Q: What surface of the target does the binder cover? The target is a PTS EIIB type-4 domain-containing protein, and the design is a 74-residue minibinder.

Target: MITLVRCDDRLIHGQTMTVVVKINHIQDIIVVDNLTASNSILKAVFKTAVPANMKAGVYTVDEAVPKIEAALANDVPTLVLMKTPVTYRDLLEKVPELPLELNVGPVSKRKGTTEVHPAAHLLPDEAQAIKDVVAKGAHVYFQQIPSQPVVEWNDVKDRF

Starting binder: SLIDLLLEQYASGGSISEEDVIMDFNISYRAMKEFKVSKAEAEIFAHRFLDAFDPKYVTESVREYVYRKIREYQ

Folding the sequences together gives this model.
């Protein structure tokens, strides 16, 4: 069971473990990032980030496909976690049954970004990826933690 | 080095609470133990970790927690 699909440019960190995992009762984390999956040290660090009663795996987009398919077919509450909406678009193309809902959490300000939420900043290609998945029926919203107000894509799309 | 990677990953201004800072330290602590970082290097990490955060999240209780964990390291 895929409980949440989320962007967070830090992937697994303190906010993930203190709030997101607990509120959504997450048991498994599927991290999808091609560069992180190619870094054996970072992969190992993220696997140690979860307690012994949880599992975390770090995958390329292609490696994540069978993992996501397995999570869709079981009842284990699973978080699918990535850095950027571009990854969500790539996954949705390969796994059409992926939930049509994307939570964009913290994405840091970088050169050329536009602010869409106090915690979330998008490059033009990231905004284009959101436009593409919304055209396919996805609901995209910005919220760092559940106690904060939601910002909807429709409210900020004209900034691009 | 591993402690440089952990500092880059977890010691940042993105935290919004003391609980987030403590959890970032706990994650880093587990990684240092898993990869058998020496006590001397773990002490260096702890000092640099606390210095990297905005002071408003590095309260006296956060400092005491971190230094206690380092005293217990290995």
């Amino acid at each position: 069971m895929i409980t949440l699909v989320r962007c967070d440019d830090r992937l697994i960190h303190g906010q993930t473990m203190t709030v997101v995992v607990k509120i959504n009762h997450i048991q498994d984390i599927i991290v999808v990032d091609n560069l992180t999956a190619s870094n054996s040290i970072l992969k190992a660090v993220f696997k140690t980030a979860v307690p012994a009663n949880m599992k975390a795996g770090v995958y390329t987009v292609d490696e994540a496909v069978p993992k996501i398919e397995a999570a869709l077919a079981n009842d284990v509450p699973t978080l699918v976690l990535m850095k950027t909406p571009v990854t969500y678009r790539d996954l949705l193309e390969k796994v059409p049954e992926l939930p049509l809902e994307l939570n964009v959490g913290p994405v840091s300000k970088r050169k050329g970004t536009t602010e869409v939420h106090p915690a979330a900043h998008l490059l033009p290609d990231e905004a284009q990826a959101i436009k593409d998945v919304v055209a396919k029926g996805a609901h995209v919203y910005f919220q760092q933690i559940p106690s904060q107000p939601v910002v909807e894509w429709n409210d900020v799309k004209d900034r691009f | 080095s591993l402690i440089d990677l952990l500092l880059e990953q977890y010691a940042s201004g993105g935290s919004i609470s003391e609980e987030d800072v403590i959890m970032d330290f706990n994650i880093s602590y587990r990684a240092m133990k898993e990869f058998k970082v020496s006590k001397a290097e773990a002490e260096i990490f702890a000092h640099r970790f606390l210095d990297a955060f905005d002071p408003k999240y590095v309260t006296e209780s956060v400092r005491e927690y971190v230094y206690r964990k380092i005293r217990e390291y290995q």

A: The binder's first two helices and their connecting loop cover target residues R10 to T18 and a largely hydrophobic stretch including L42, V45, F46, T48 and A49. All structures and binding outcomes here are computed predictions, not measurements.

Q: In the binder, are S to N at position 12 and A to I at position 31 deleterious to binding?

A: No, the pair is predicted to be advantageous and is carried forward. In helix 2, A31 only grazes target T48, whereas the larger isoleucine rests against V45 and T48, plausibly filling a hydrophobic gap. Loop position 12 trades a hydrogen bond to target R10 for packing, and binder E19 gains a salt bridge to target K22. Neither swap can take sole credit.

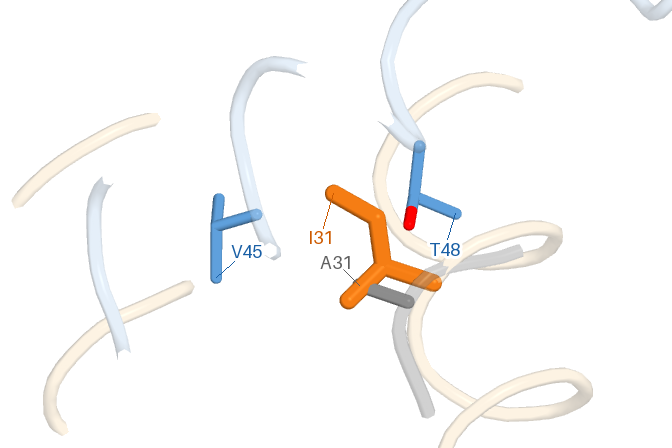
A to I at position 31 beside target V45 and T48, with the old side chain gray, the new orange and target residues blue. Throughout, dashed lines are the polar contacts of just the one model drawn; the text counts only contacts that most of the models share.

Q: Do M to Y at position 23 and R to Y at position 30 improve, impair or maintain binding?

A: They likely impair it greatly. M23 lies against target G14, M17 and T18, and R30 hydrogen-bonds to the backbone of target A49. Two bulky rings may not fit, but the variant has no reliable placement to confirm this.

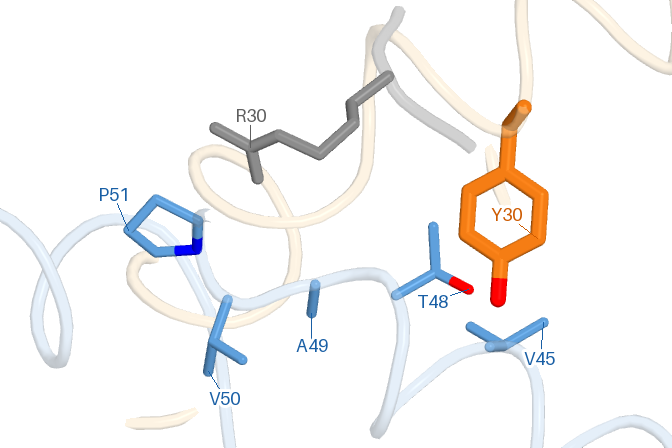
R to Y at position 30, overlaid on the earlier pose, near target T48, A49 and V50.

Q: Would D to P at position 20 with I to W at position 27 outcompete the best design so far?

A: No, it is predicted to lose badly, with no dependable pose. D20 hydrogen-bonds to target T18, and I27 nestles among target H13, M17 and A49. Proline could distort helix 2, and tryptophan could crowd the interface.

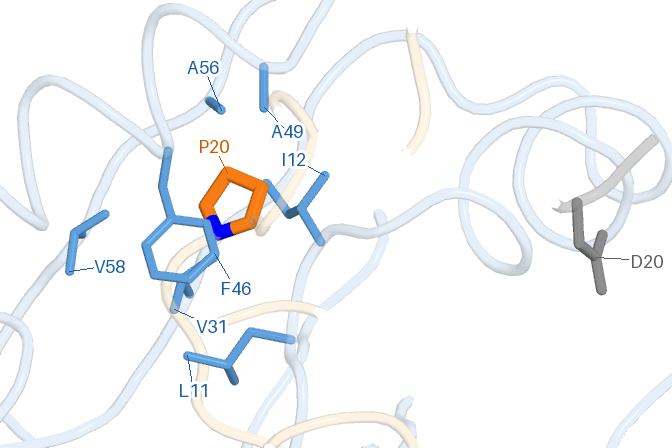
D to P at position 20, overlaid on the earlier pose, with target I12, F46 and A49.

Q: Is D to E at position 20 deleterious?

A: No, it is predicted to help, and it stays. Aspartate touches target Q15 but bonds to T18; glutamate both touches and bonds to Q15. Its extra methylene probably gives a better reach to that amide.

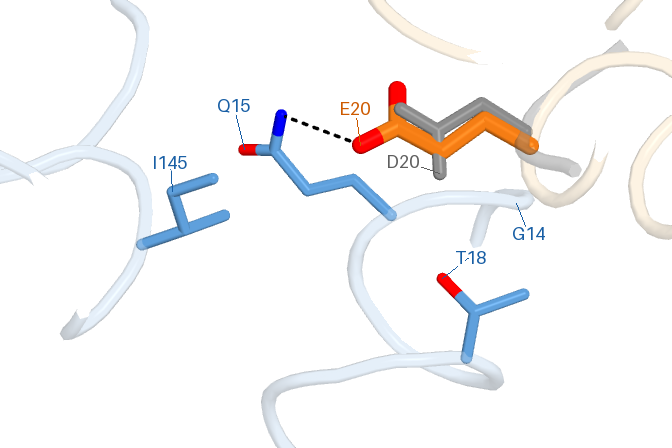
D to E at position 20 beside target Q15 and T18.

Q: What is your estimate for L to M at position 5 with R to Q at position 30?

A: Predicted binding is impaired. Position 5, in helix 1, shifts from target L42 and V45 to I41 and L42. Q30 loses the backbone bond to target A49, perhaps because it is shorter than arginine.

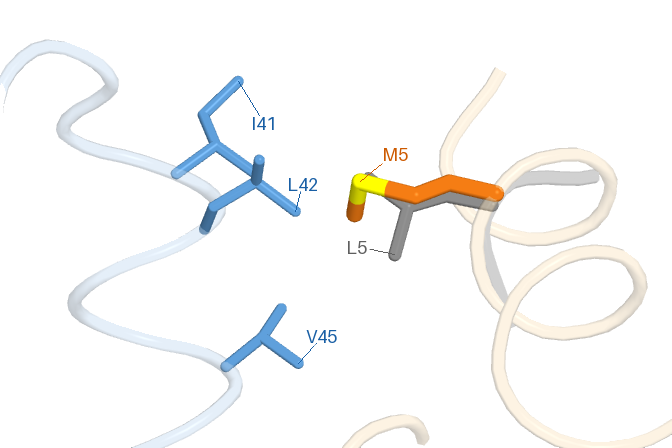
L to M at position 5 beside target I41, L42 and V45.

Q: Would I to Q at position 16 with E to L at position 19 beat the best design so far?

A: No, it is expected to lose. Q16 settles against target I145, but leucine cannot keep the salt bridge to target K22. Binder Q9 and Y10 also lose hydrogen bonds to the target backbone.

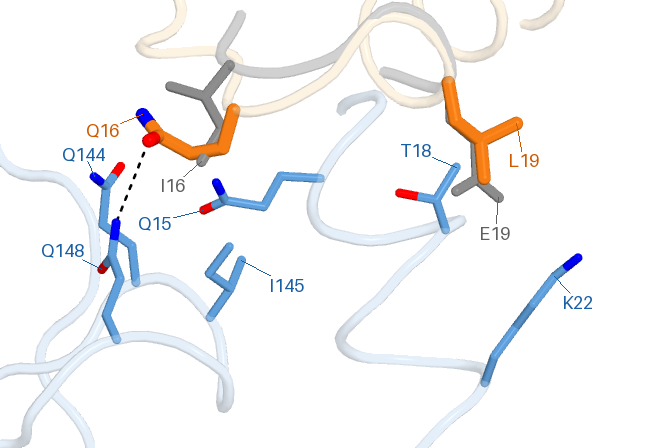
I to Q at position 16 and E to L at position 19 near target T18, K22 and I145.

Q: Is I to D at position 16 deleterious?

A: Yes, severely so in the prediction, which cannot place the binder with confidence. Loop residue I16 only brushes target Q15, Q144, I145 and Q148, so lost contacts explain little. Partly burying a charge may be costly.

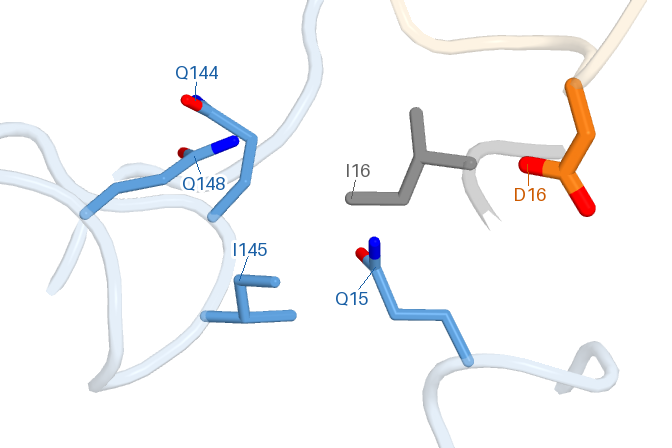
I to D at position 16 near target Q15, Q144, I145 and Q148.

Q: How does binding fare with Q to W at position 9, Y to S at position 10 and R to T at position 30?

A: It is predicted to be greatly impaired. W9 still bonds to target R10 but leaves F46 for H13. Serine gives up tyrosine's contacts with target I12 and H13, and threonine loses the bond to target A49. Both smaller side chains probably fall short.

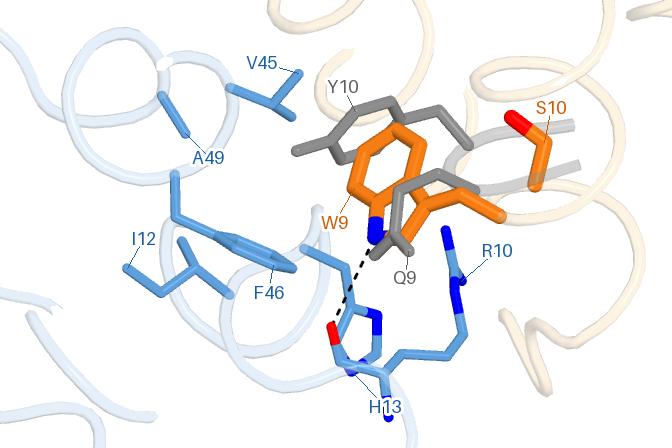
Q to W at position 9 and Y to S at position 10 near target R10, H13 and F46.

Q: Would L to I at position 2 outcompete the best design so far?

A: Plausibly not; they are predicted to be evenly matched, so leucine stays. Leucine skims target V45 and isoleucine skims I41, suggesting a peripheral position.

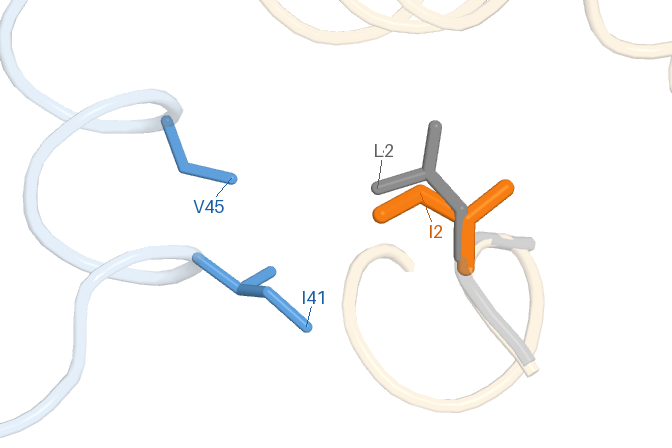
L to I at position 2 near target I41 and V45.

Q: Are Y to G at position 10 and E to D at position 20 deleterious?

A: Yes, predicted binding falls sharply. Glycine removes the ring lying against target H13 and may loosen helix 1, while aspartate gives up the bond to target Q15. New hydrogen bonds from the binder's backbone apparently cannot compensate.

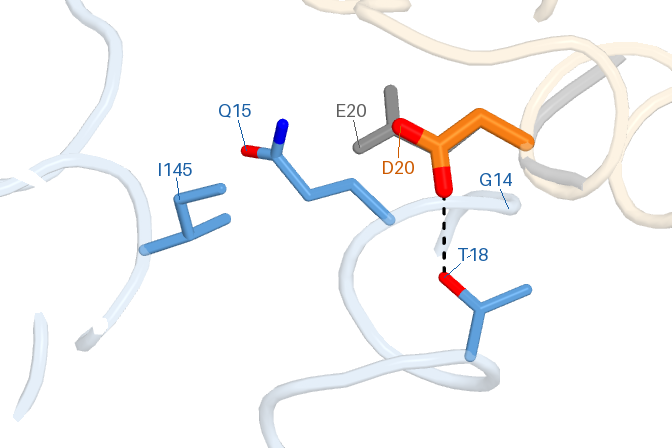
E to D at position 20 beside target Q15 and T18.

Q: Do Y to F at position 10 and G to E at position 14 improve, impair or maintain binding?

A: They are predicted to improve it, and both are kept. Without the hydroxyl, F10 loses the backbone bond to target I12, but binder Q9 takes it over. The ring keeps target H13 and adds V45, a suitably hydrophobic partner. Loop residue E14 only grazes target R10, though it may contribute too.

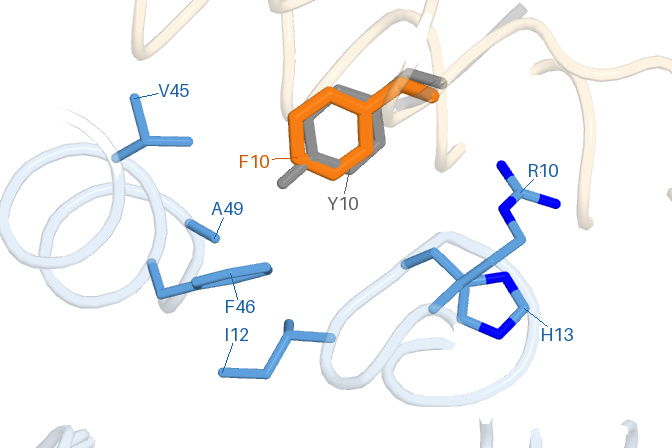
Y to F at position 10 beside target I12, H13 and V45.

Q: Would F to Q at position 10 with N to Y at position 12 outcompete that design?

A: No, it is expected to lose heavily. Q10 bonds to target R10 but abandons H13 and V45, while Y12 loses asparagine's bond to target R10. Binder Q9 also lets go of target I12 and F46.

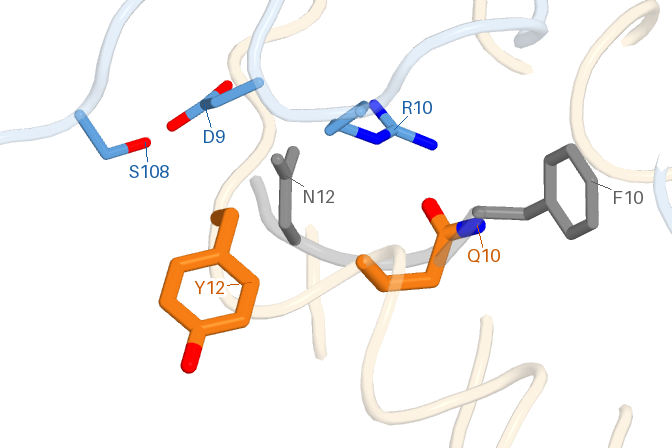
F to Q at position 10 and N to Y at position 12 near target R10 and S108, with the old binder overlaid on the new pose.

Q: Are G to P at position 13, R to K at position 30 and Y to H at position 65 deleterious?

A: No, they are computed to be advantageous, and all are carried forward. Lysine's amine bonds to the backbone of target T48 and V50, replacing arginine's bond to A49. P13 hardly meets the target but may stiffen the loop, and H65, in helix 4, makes no lasting target contact. This trial cannot separate their effects.

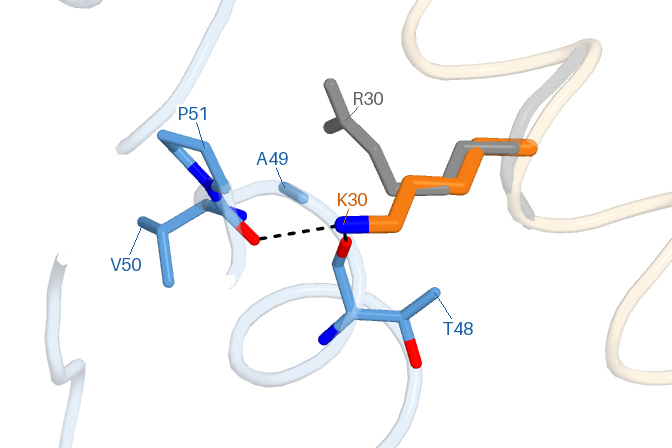
R to K at position 30 beside target T48, A49 and V50.

Q: What is your estimate for L to I at position 2, L to I at position 5 and M to E at position 23?

A: Predicted binding is maintained, and none is adopted. I2 remains peripheral, and I5 draws back from target L42. E23 covers target G14, M17 and T18 as methionine does, presumably using its methylenes.

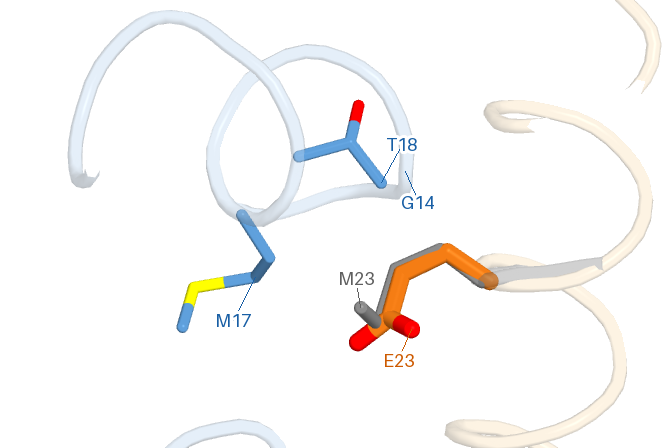
M to E at position 23 beside target G14, M17 and T18.

Q: Would F to Y at position 10, P to E at position 13 and F to I at position 35 beat the best design so far?

A: No, they are predicted to lose by a wide margin. Y10 keeps target H13 and V45, positions 13 and 35 lose only glancing contacts, and binder Q9's backbone loses a bond to target R10. These changes do not readily explain so large a drop.

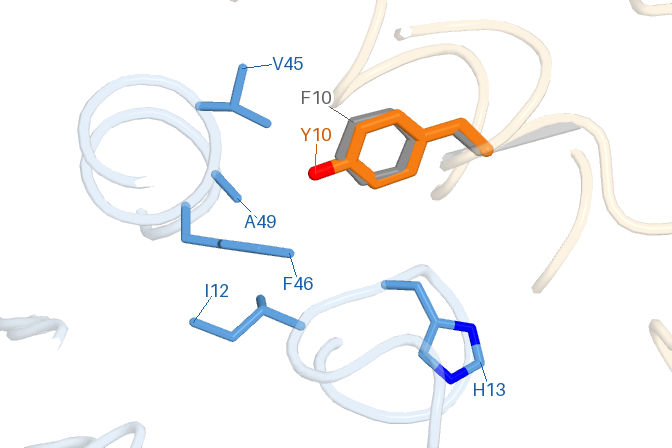
F to Y at position 10 beside target H13 and V45.

Q: Are N to S at position 12 and K to W at position 30 deleterious?

A: Yes, predicted binding weakens. Serine keeps the contacts with target R10, but tryptophan loses lysine's bonds to target T48 and V50, which seems the likelier cause.

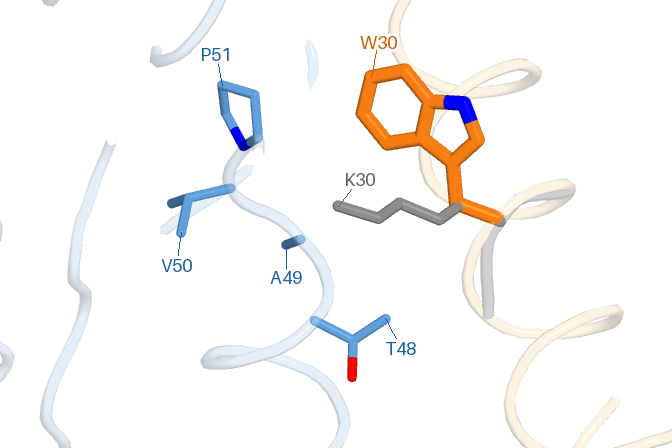
K to W at position 30 near target T48, A49 and V50.

Q: Does N to Y at position 12 alone improve, impair or maintain binding?

A: It is expected to impair it. Tyrosine still touches target R10 but no longer bonds to it. It bonds to target S108 instead, while binder E14 loses its own bond there, apparently a poor exchange.

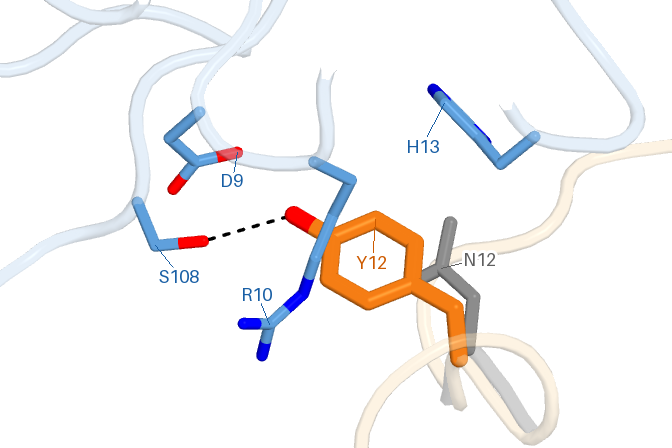
N to Y at position 12 beside target R10 and S108.

Q: Would M to E at position 23 with E to K at position 43 outcompete the best design so far?

A: Plausibly not; the prediction is about even, and neither is kept. E23 again preserves methionine's contacts, and position 43, in helix 3, has no lasting target contact either way.

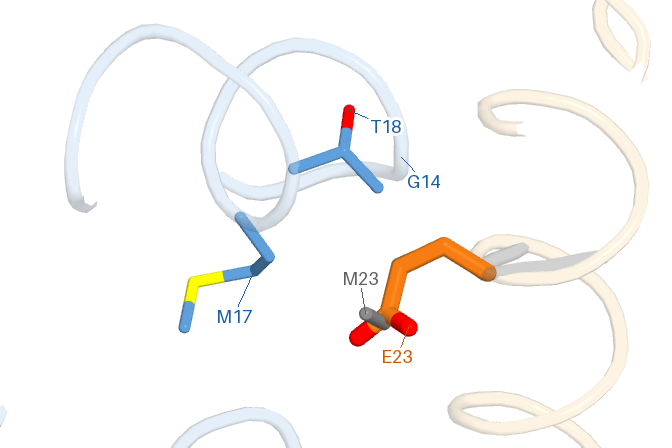
M to E at position 23 against target G14, M17 and T18.

Q: Which design is best overall?

A: It carries N12, I31, E20, F10, E14, P13, K30 and H65. It is predicted to bind far better than the start, with a confidently modelled interface.

Final binder: SLIDLLLEQFANPESISEEEVIMDFNISYKIMKEFKVSKAEAEIFAHRFLDAFDPKYVTESVREHVYRKIREYQ

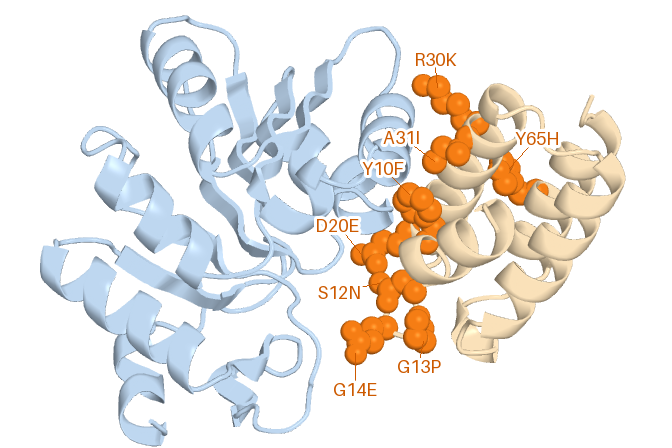
The final complex, with the target pale blue, the binder pale orange and side chains that differ from the start as orange spheres.

Q: What does this target want from a binder?

A: The predictions favor a hydrophobic center: binder L5 on target L42, an aromatic ring at position 10 on target H13 and V45, and isoleucines at positions 27 and 31 spanning target M17, V45, T48 and A49. Around it they favor hydrogen bonds of suitable reach, from Q9 and N12 to target R10, E20 to target Q15, and K30 to the target backbone at T48 and V50. Position 23 accepts methionine or glutamate.

They disfavor aspartate at position 16 and tyrosine at position 12. Glycine, serine or glutamine at position 10, proline at position 20, and bulky rings at positions 23, 27 or 30 also look best avoided, though that evidence comes from combined swaps.